Substitutions in a nanobody designed against BolA

The target is the BolA protein from Tremellales, possibly a single domain of it: MSSSSSSTASSNTRQATRIPGPVETSIQQKIIENFEPVLLRVYNDSSKHAHHSAMRAQGGGNGETHFAIHLVSPSFKGKTSIARHRMVNALLKDEFDNKGLHALSLRLKTPEEWEKEGGGEMR

The starting binder is a nanobody, numbered sequentially along its chain: QVQLQESGGGLVQPGGSLRLSCAASGDISSIYAVGWYRQSPGKQRELVATINLKGTTYHVYSVKGRFTISRENAKNAWYLQMNSLKPEDTGVYYCHAMDFSFRESWGQGTQVTVSS

Co-folded model of the target and the binder:
């Protein structure tokens, strides 16, 4: 599936043409800068918690309230799950306080942990 | 969008070496991490090694000490130096790039076969 894709199909690429909004962009930038990720996937899950008809009819409501984050980072070595969650939540405090972020679903691993789980093929 | 092209695969005897190359084109200024993955027949694609913008690398246990991921200085190319190759290293090797705009790109793969 994540086939040897040449990713050249401009009109039908599922991820390549999507432009992330300001909250998603801020999350990604902050995480890259602070955690040196081996893997980072940020999923906007807001539609799973919003009325689909309202989003379509009104041009996209508040579409940046819920995110799922898969982050593999050496910065998590020696940190408990609780500590890792606190690190991410603290980094994103402004987004929670001022930019409409409501909830995060976090999967936070070291590279060693990720390798034992099959190296990212478990999504 | 980033386009990736792998090269350098081939047939090699056990104990031999190969150097894989990954050339990137397109919107490459946003790439923040590159990795090599491999897929053996009948198995899922698995991580081999990664390198980020700061040059920090990670190699999975099975290749540590034998494989080295690297980036050509100031260029749009990445390499996987593969030494002391074993039959279990046989598979299709894929270059993978993550960029700032939340896109992942995969190359089309290059075959590595380690066989006597």
């Amino acid at each position: 599936m994540s086939s040897s894709s040449s990713s050249t199909a401009s009109s039908n690429t599922r991820q390549a043409t999507r432009i992330p909004g300001p909250v998603e962009t801020s999350i990604q930038q902050k995480i890259i800068e602070n955690f040196e990720p081996v893997l980072l996937r940020v999923y906007n899950d807001s539609s799973k918690h919003a009325h689909h008809s309202a989003m379509r009819a009104q041009g996209g409501g508040n579409g940046e309230t819920h995110f799922a984050i898969h982050l593999v980072s050496p910065s998590f070595k020696g940190k408990t799950s609780i500590a890792r969650h606190r690190m991410v939540n603290a980094l994103l405090k402004d987004e929670f306080d001022n930019k409409g972020l409501h909830a995060l679903s976090l999967r936070l691993k070291t590279p060693e942990e990720w390798e034992k789980e099959g190296g990212g093929e478990m999504r | 969008q980033v386009q990736l092209q792998e090269s350098g695969g081939g047939l090699v005897q056990p104990g031999g070496s190969l150097r894989l190359s990954c050339a990137a084109s397109g919107d490459i200024s946003s790439i923040y991490a590159v990795g090599w993955y491999r897929q053996s027949p009948g198995k899922q694609r698995e991580l081999v090694a990664t390198i980020n913008l700061k040059g920090t690398t990670y190699h999975v246990y099975s290749v540590k000490g034998r494989f080295t991921i690297s980036r050509e200085n100031a260029k749009n190319a990445w390499y996987l130096q593969m030494n002391s190759l074993k039959p279990e290293d046989t598979g299709v090797y894929y270059c993978h790039a993550m960029d700032f705009s939340f896109r992942e790109s995969w190359g089309q793969g290059t075959q590595v076969t380690v066989s006597s």

Every structure and binding outcome here comes from computer prediction, and none is measured.

Q: Is N52->Q, in the binder's CDR2, a gain, a loss or neutral for binding?

A: A predicted loss. N52 only grazes target E36, and with glutamine the binder has no reliable placement. The longer side chain may lack room here. The starting sequence remains the working design.

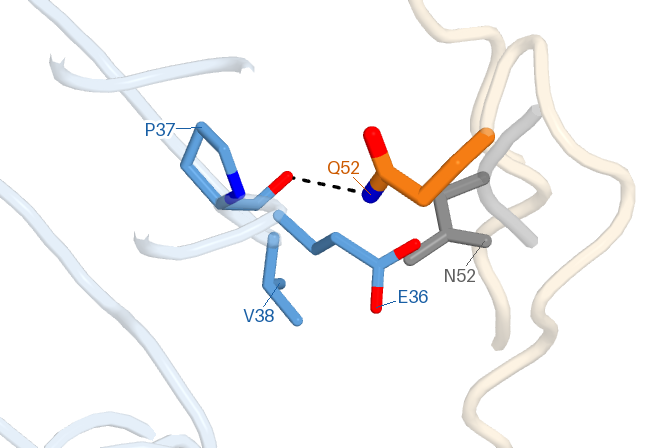
N52->Q near target E36, P37 and V38, with the old side chain gray, the new one orange and target residues blue. The close-ups each come from a single predicted structure, whose polar contacts are dashed; some don't hold up in repeat predictions, and the text doesn't count them.

Q: Do Y58->R in CDR2 and F100->Q in CDR3 together damage the interface?

A: Yes, predicted binding suffers. Binder Y58 rests on target P111 and hydrogen-bonds to E115, while binder F100 lies against target Q29 and I32. With both rings gone, the complex is uncertain, and neither substitution can be blamed alone. Both are dropped.

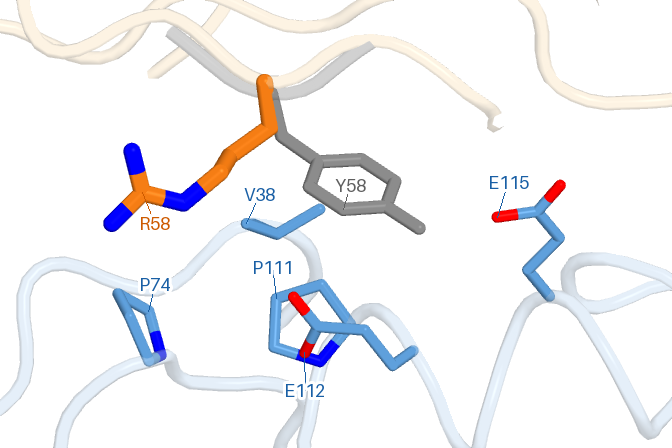
Y58->R, overlaid on the earlier pose, near target P111, E112 and E115.

Q: Is binding worse or better with Y32->D in CDR1?

A: Worse, in the prediction. Binder Y32 packs against I32 on a target helix. Aspartate offers a short, charged group to that hydrophobic side chain, which may be why no dependable pose emerges. Tyrosine stays.

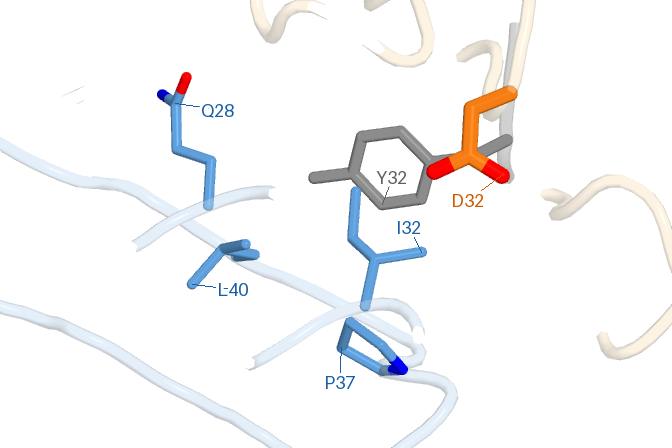
Y32->D near target I32, P37 and L40.

Q: What verdict describes the effect of Y32->T on binding?

A: Decline, as modelled. Threonine is uncharged, yet the binder again fails to settle. Charge alone therefore seems not to be the trouble, and both short residues probably miss the ring's reach to target I32. Tyrosine stays again.

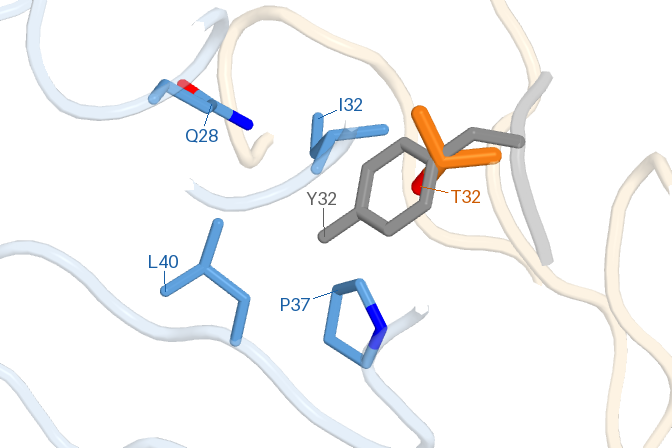
Y32->T, overlaid on the earlier pose, near target I32, P37 and L40.

Q: Would you label F100->R a gain, a loss or neutral?

A: A predicted gain. Phenylalanine packs against target Q29 and I32. Arginine keeps the I32 contact, plausibly through the nonpolar stretch of its side chain, and makes a backbone hydrogen bond with target Q28. The pose also shifts, and binder N52 gains a hydrogen bond to the backbone of target E36, so the benefit may be spread out. R100 joins the working design.

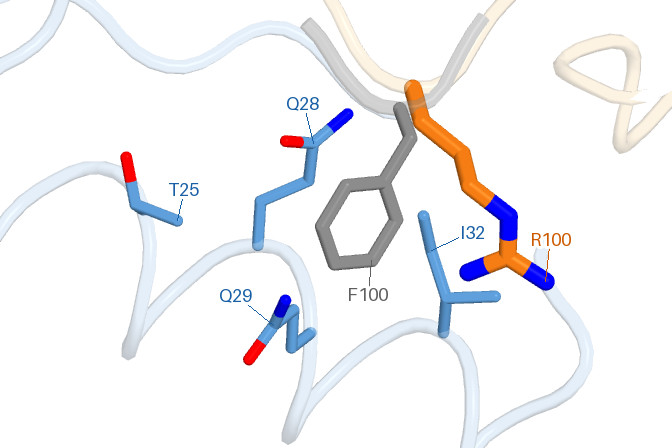
F100->R near target Q28, Q29 and I32.

Q: Can you tell whether Y58->D harms the interface?

A: Yes, predicted binding suffers greatly. Binder Y58 now covers target P111 and E112 and hydrogen-bonds to E115. Aspartate removes the ring and brings negative charge toward two glutamates, a likely reason that no clear pose remains. Y58 is retained.

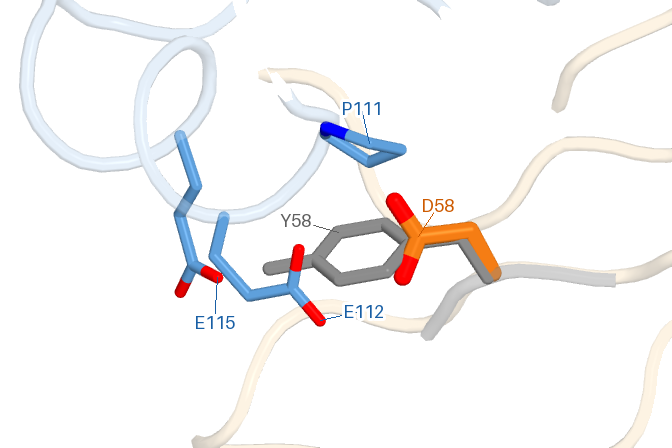
Y58->D, overlaid on the earlier pose, near target P111, E112 and E115.

Q: Does Y32->F make binding worse or better?

A: Far better, by prediction. In the working design, binder Y32 packs on target I32 and P37 and hydrogen-bonds to the backbone of L40. Phenylalanine gives up that bond but packs against all three, and binder N52 now also leans on target E36. This hydrophobic patch appears to prefer a plain ring to one with a polar tip. F32 is carried forward.

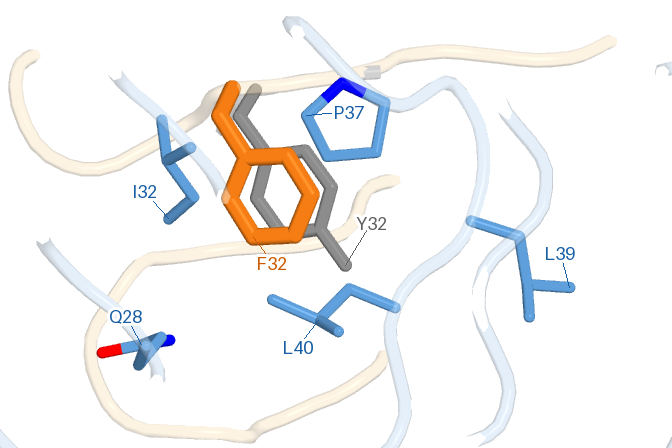
Y32->F near target I32, P37 and L40.

Q: What follows from F32->M with S101->D in CDR3?

A: Decline, and a large one in the model. Binder F32 sits on target I32, P37 and L40, whereas binder S101 only brushes target R18 and Q28. The variant has no trustworthy pose. Flexible methionine may fill the patch poorly, but the new charge could also contribute. Neither is kept.

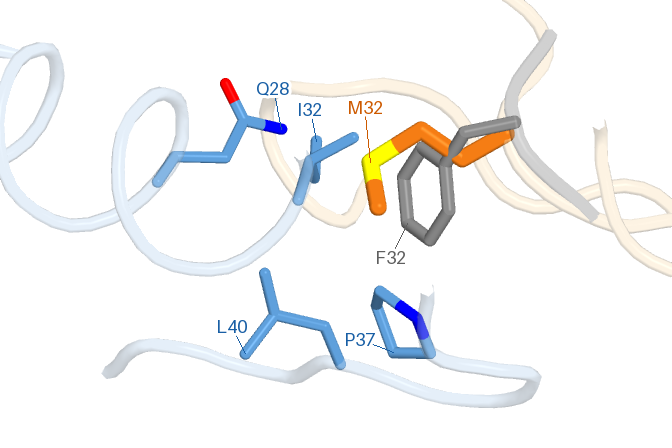
F32->M, overlaid on the earlier pose, near target I32, P37 and L40.

Q: Gain, loss or neutral: which fits E104->S in CDR3?

A: A large predicted loss. Binder E104 forms a salt bridge with R41 on a target strand. Serine is short and neutral, and the placement becomes unreliable, suggesting that this charge pair anchors the loop. E104 stays.

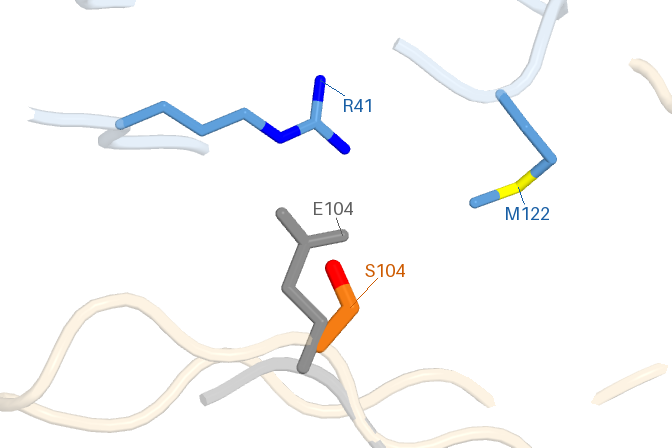
E104->S, overlaid on the earlier pose, near target R41 and M122.

Q: Do F102->W and R103->L, both in CDR3, damage the interface?

A: No, predicted binding holds about level. Tryptophan keeps phenylalanine's contacts with target E24, Q28 and V42 and adds P20. Leucine loses arginine's hydrogen bond and packing with target T17, and binder M98 comes off target L39. Gains and losses may cancel. The working design is unchanged.

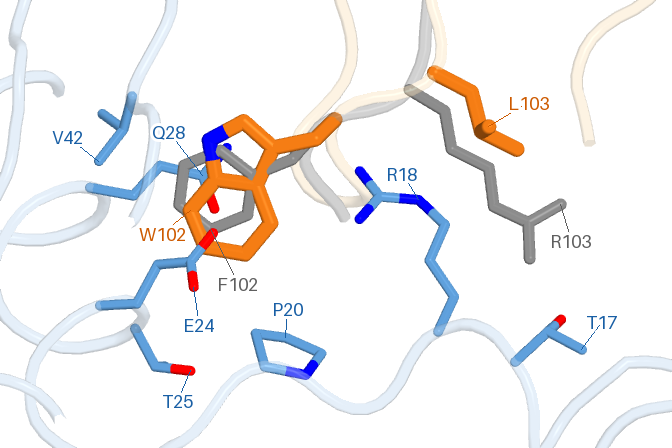
F102->W and R103->L near target T17, P20, E24, Q28 and V42.

Q: Is binding worse or better with N52->Y and L53->V in CDR2?

A: Much worse, as computed. Binder N52 packs on target E36 and hydrogen-bonds to its backbone, while binder L53 hardly reaches target I32. No convincing pose survives. Crowding at 52 would agree with the glutamine result, though valine's share is unknown. Both are set aside.

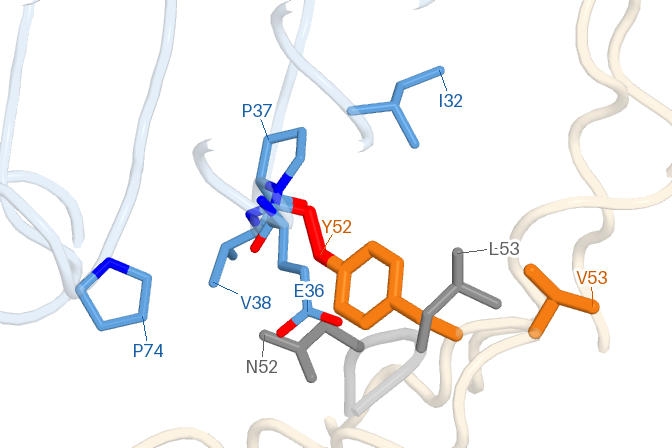
N52->Y and L53->V near target I32, E36 and P37.

Q: Which word sums up K54->F in CDR2?

A: Decline, predicted to be steep. Binder K54 packs against target E36 and forms a salt bridge with it. Phenylalanine cannot pair with that charge, and the pose becomes doubtful. With the loop as it stands, the bridge may be an important support. Lysine stays.

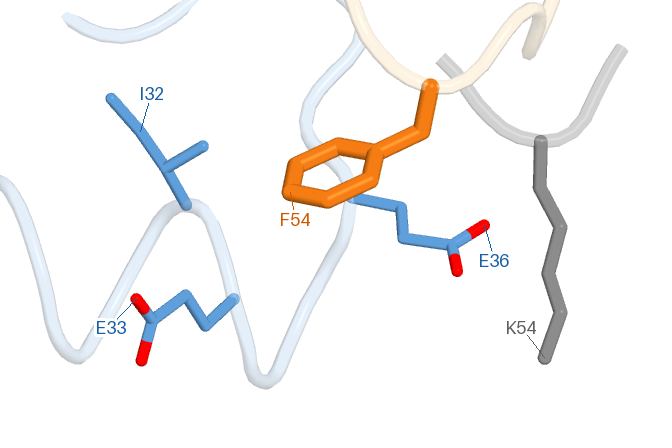
K54->F near target I32, E33 and E36.

Q: Is A33->N in CDR1 a gain, a loss or neutral?

A: A heavy predicted loss. Binder A33 packs its methyl group against target V38. Larger, polar asparagine probably suits this close hydrophobic contact badly, and the binder finds no firm placement. Alanine is retained.

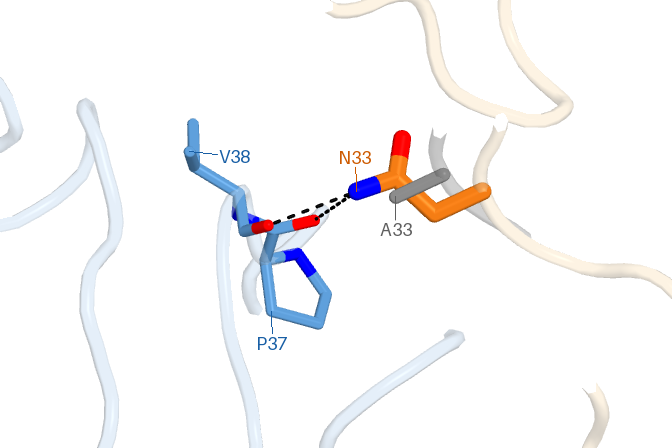
A33->N near target P37 and V38.

Q: Would F32->I with K54->S hurt the interface?

A: Yes, severely, according to the prediction. The binder loses both the ring on target I32, P37 and L40 and the salt bridge to target E36. Either loss could account for the unresolved pose, so this step cannot judge isoleucine alone. Both substitutions are discarded.

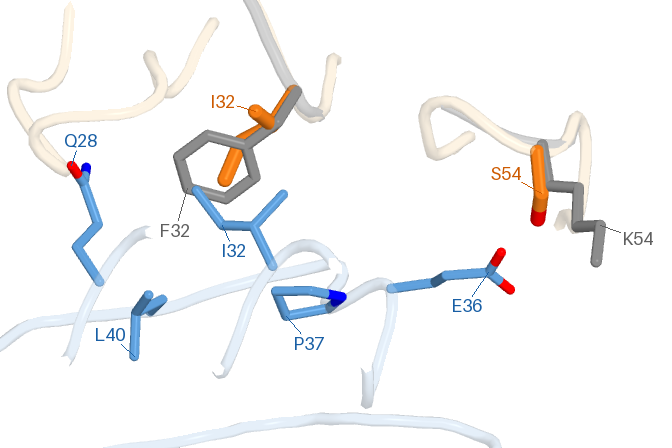
F32->I and K54->S, overlaid on the earlier pose, near target I32, E36, P37 and L40.

Q: Is binding worse or better with F32->W and, in CDR2, T50->P?

A: Far worse in the model, with no credible pose. Tryptophan may be too bulky for the target patch that F32 occupies. Proline replaces a threonine that packs on target V38, and could distort the binder's backbone. The two effects cannot be separated, and neither substitution is kept.

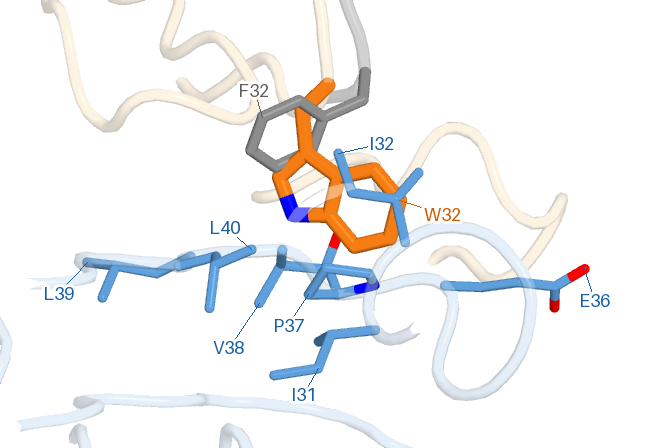
F32->W, overlaid on the earlier pose, near target I32, P37 and L40.

Q: What do N52->G and R103->Y do to binding?

A: Improvement, as predicted. Glycine gives up asparagine's hydrogen bond and packing with target E36, but binder K54, G55 and T56 each gain a backbone hydrogen bond with E36. Tyrosine only skims target T17, where arginine packed and hydrogen-bonded. Removing the side chain at 52 may let CDR2 close around the glutamate, although neither substitution is tested alone. Both enter the working design.

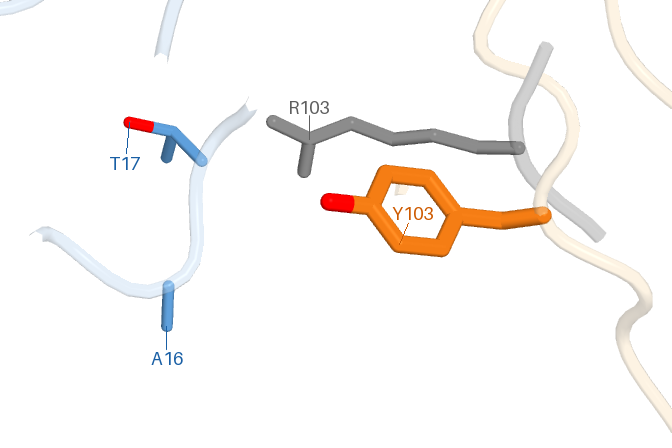
R103->Y near target A16 and T17.

Q: How would you label K54->F with F102->L: gain, loss or neutral?

A: A predicted gain. At binder position 54, phenylalanine keeps lysine's packing and backbone hydrogen bond with target E36. Leucine at 102 retains contacts with target Q28, L40 and V42 and adds R41. K54->F fared badly earlier, but in this working design lysine no longer forms the salt bridge, so replacing it may cost little. Credit belongs to the pair, and both are kept.

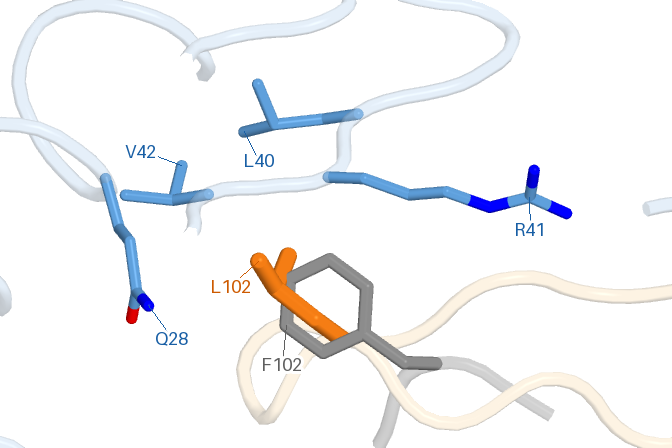
F102->L near target Q28, L40, R41 and V42.

The best design overall carries Y32->F, N52->G, K54->F, F100->R, F102->L and R103->Y. It is predicted to bind far better than the start, with a confidently modelled interface.

Its sequence is: QVQLQESGGGLVQPGGSLRLSCAASGDISSIFAVGWYRQSPGKQRELVATIGLFGTTYHVYSVKGRFTISRENAKNAWYLQMNSLKPEDTGVYYCHAMDRSLYESWGQGTQVTVSS

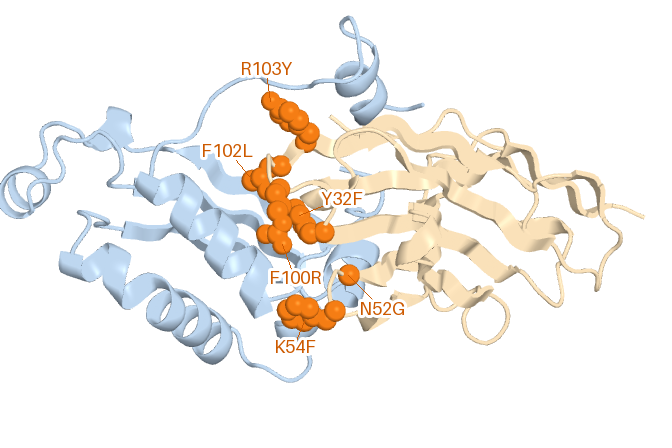
The final complex, with the target pale blue, the binder pale orange and side chains that differ from the start as orange spheres.

For this target, the predictions favor nonpolar cover for its hydrophobic surface. Binder position 32 does best with phenylalanine against target I32, P37 and L40. Small A33 sits with T50 against target V38, and binder M98 and L102 extend the packing over target L39, L40 and V42. Arginine does better than phenylalanine at binder position 100, beside target I32. From the framework, Y37, R45 and L47 between them cover target W114 and M122.

The predictions also favor polar anchors around that surface: binder E104 paired with target R41, and binder Y58 lying on target P111 and E112 while bonding to E115. Target E36 needs a partner in CDR2, either a salt bridge from K54 or, in designs with G52, backbone hydrogen bonds from positions 54 to 56.

In the binder, the modelled results argue against short polar residues at 32, asparagine at 33, a longer side chain at 52, aspartate at 58 and loss of the acid at 104. They also caution against removing K54 while it still forms its salt bridge.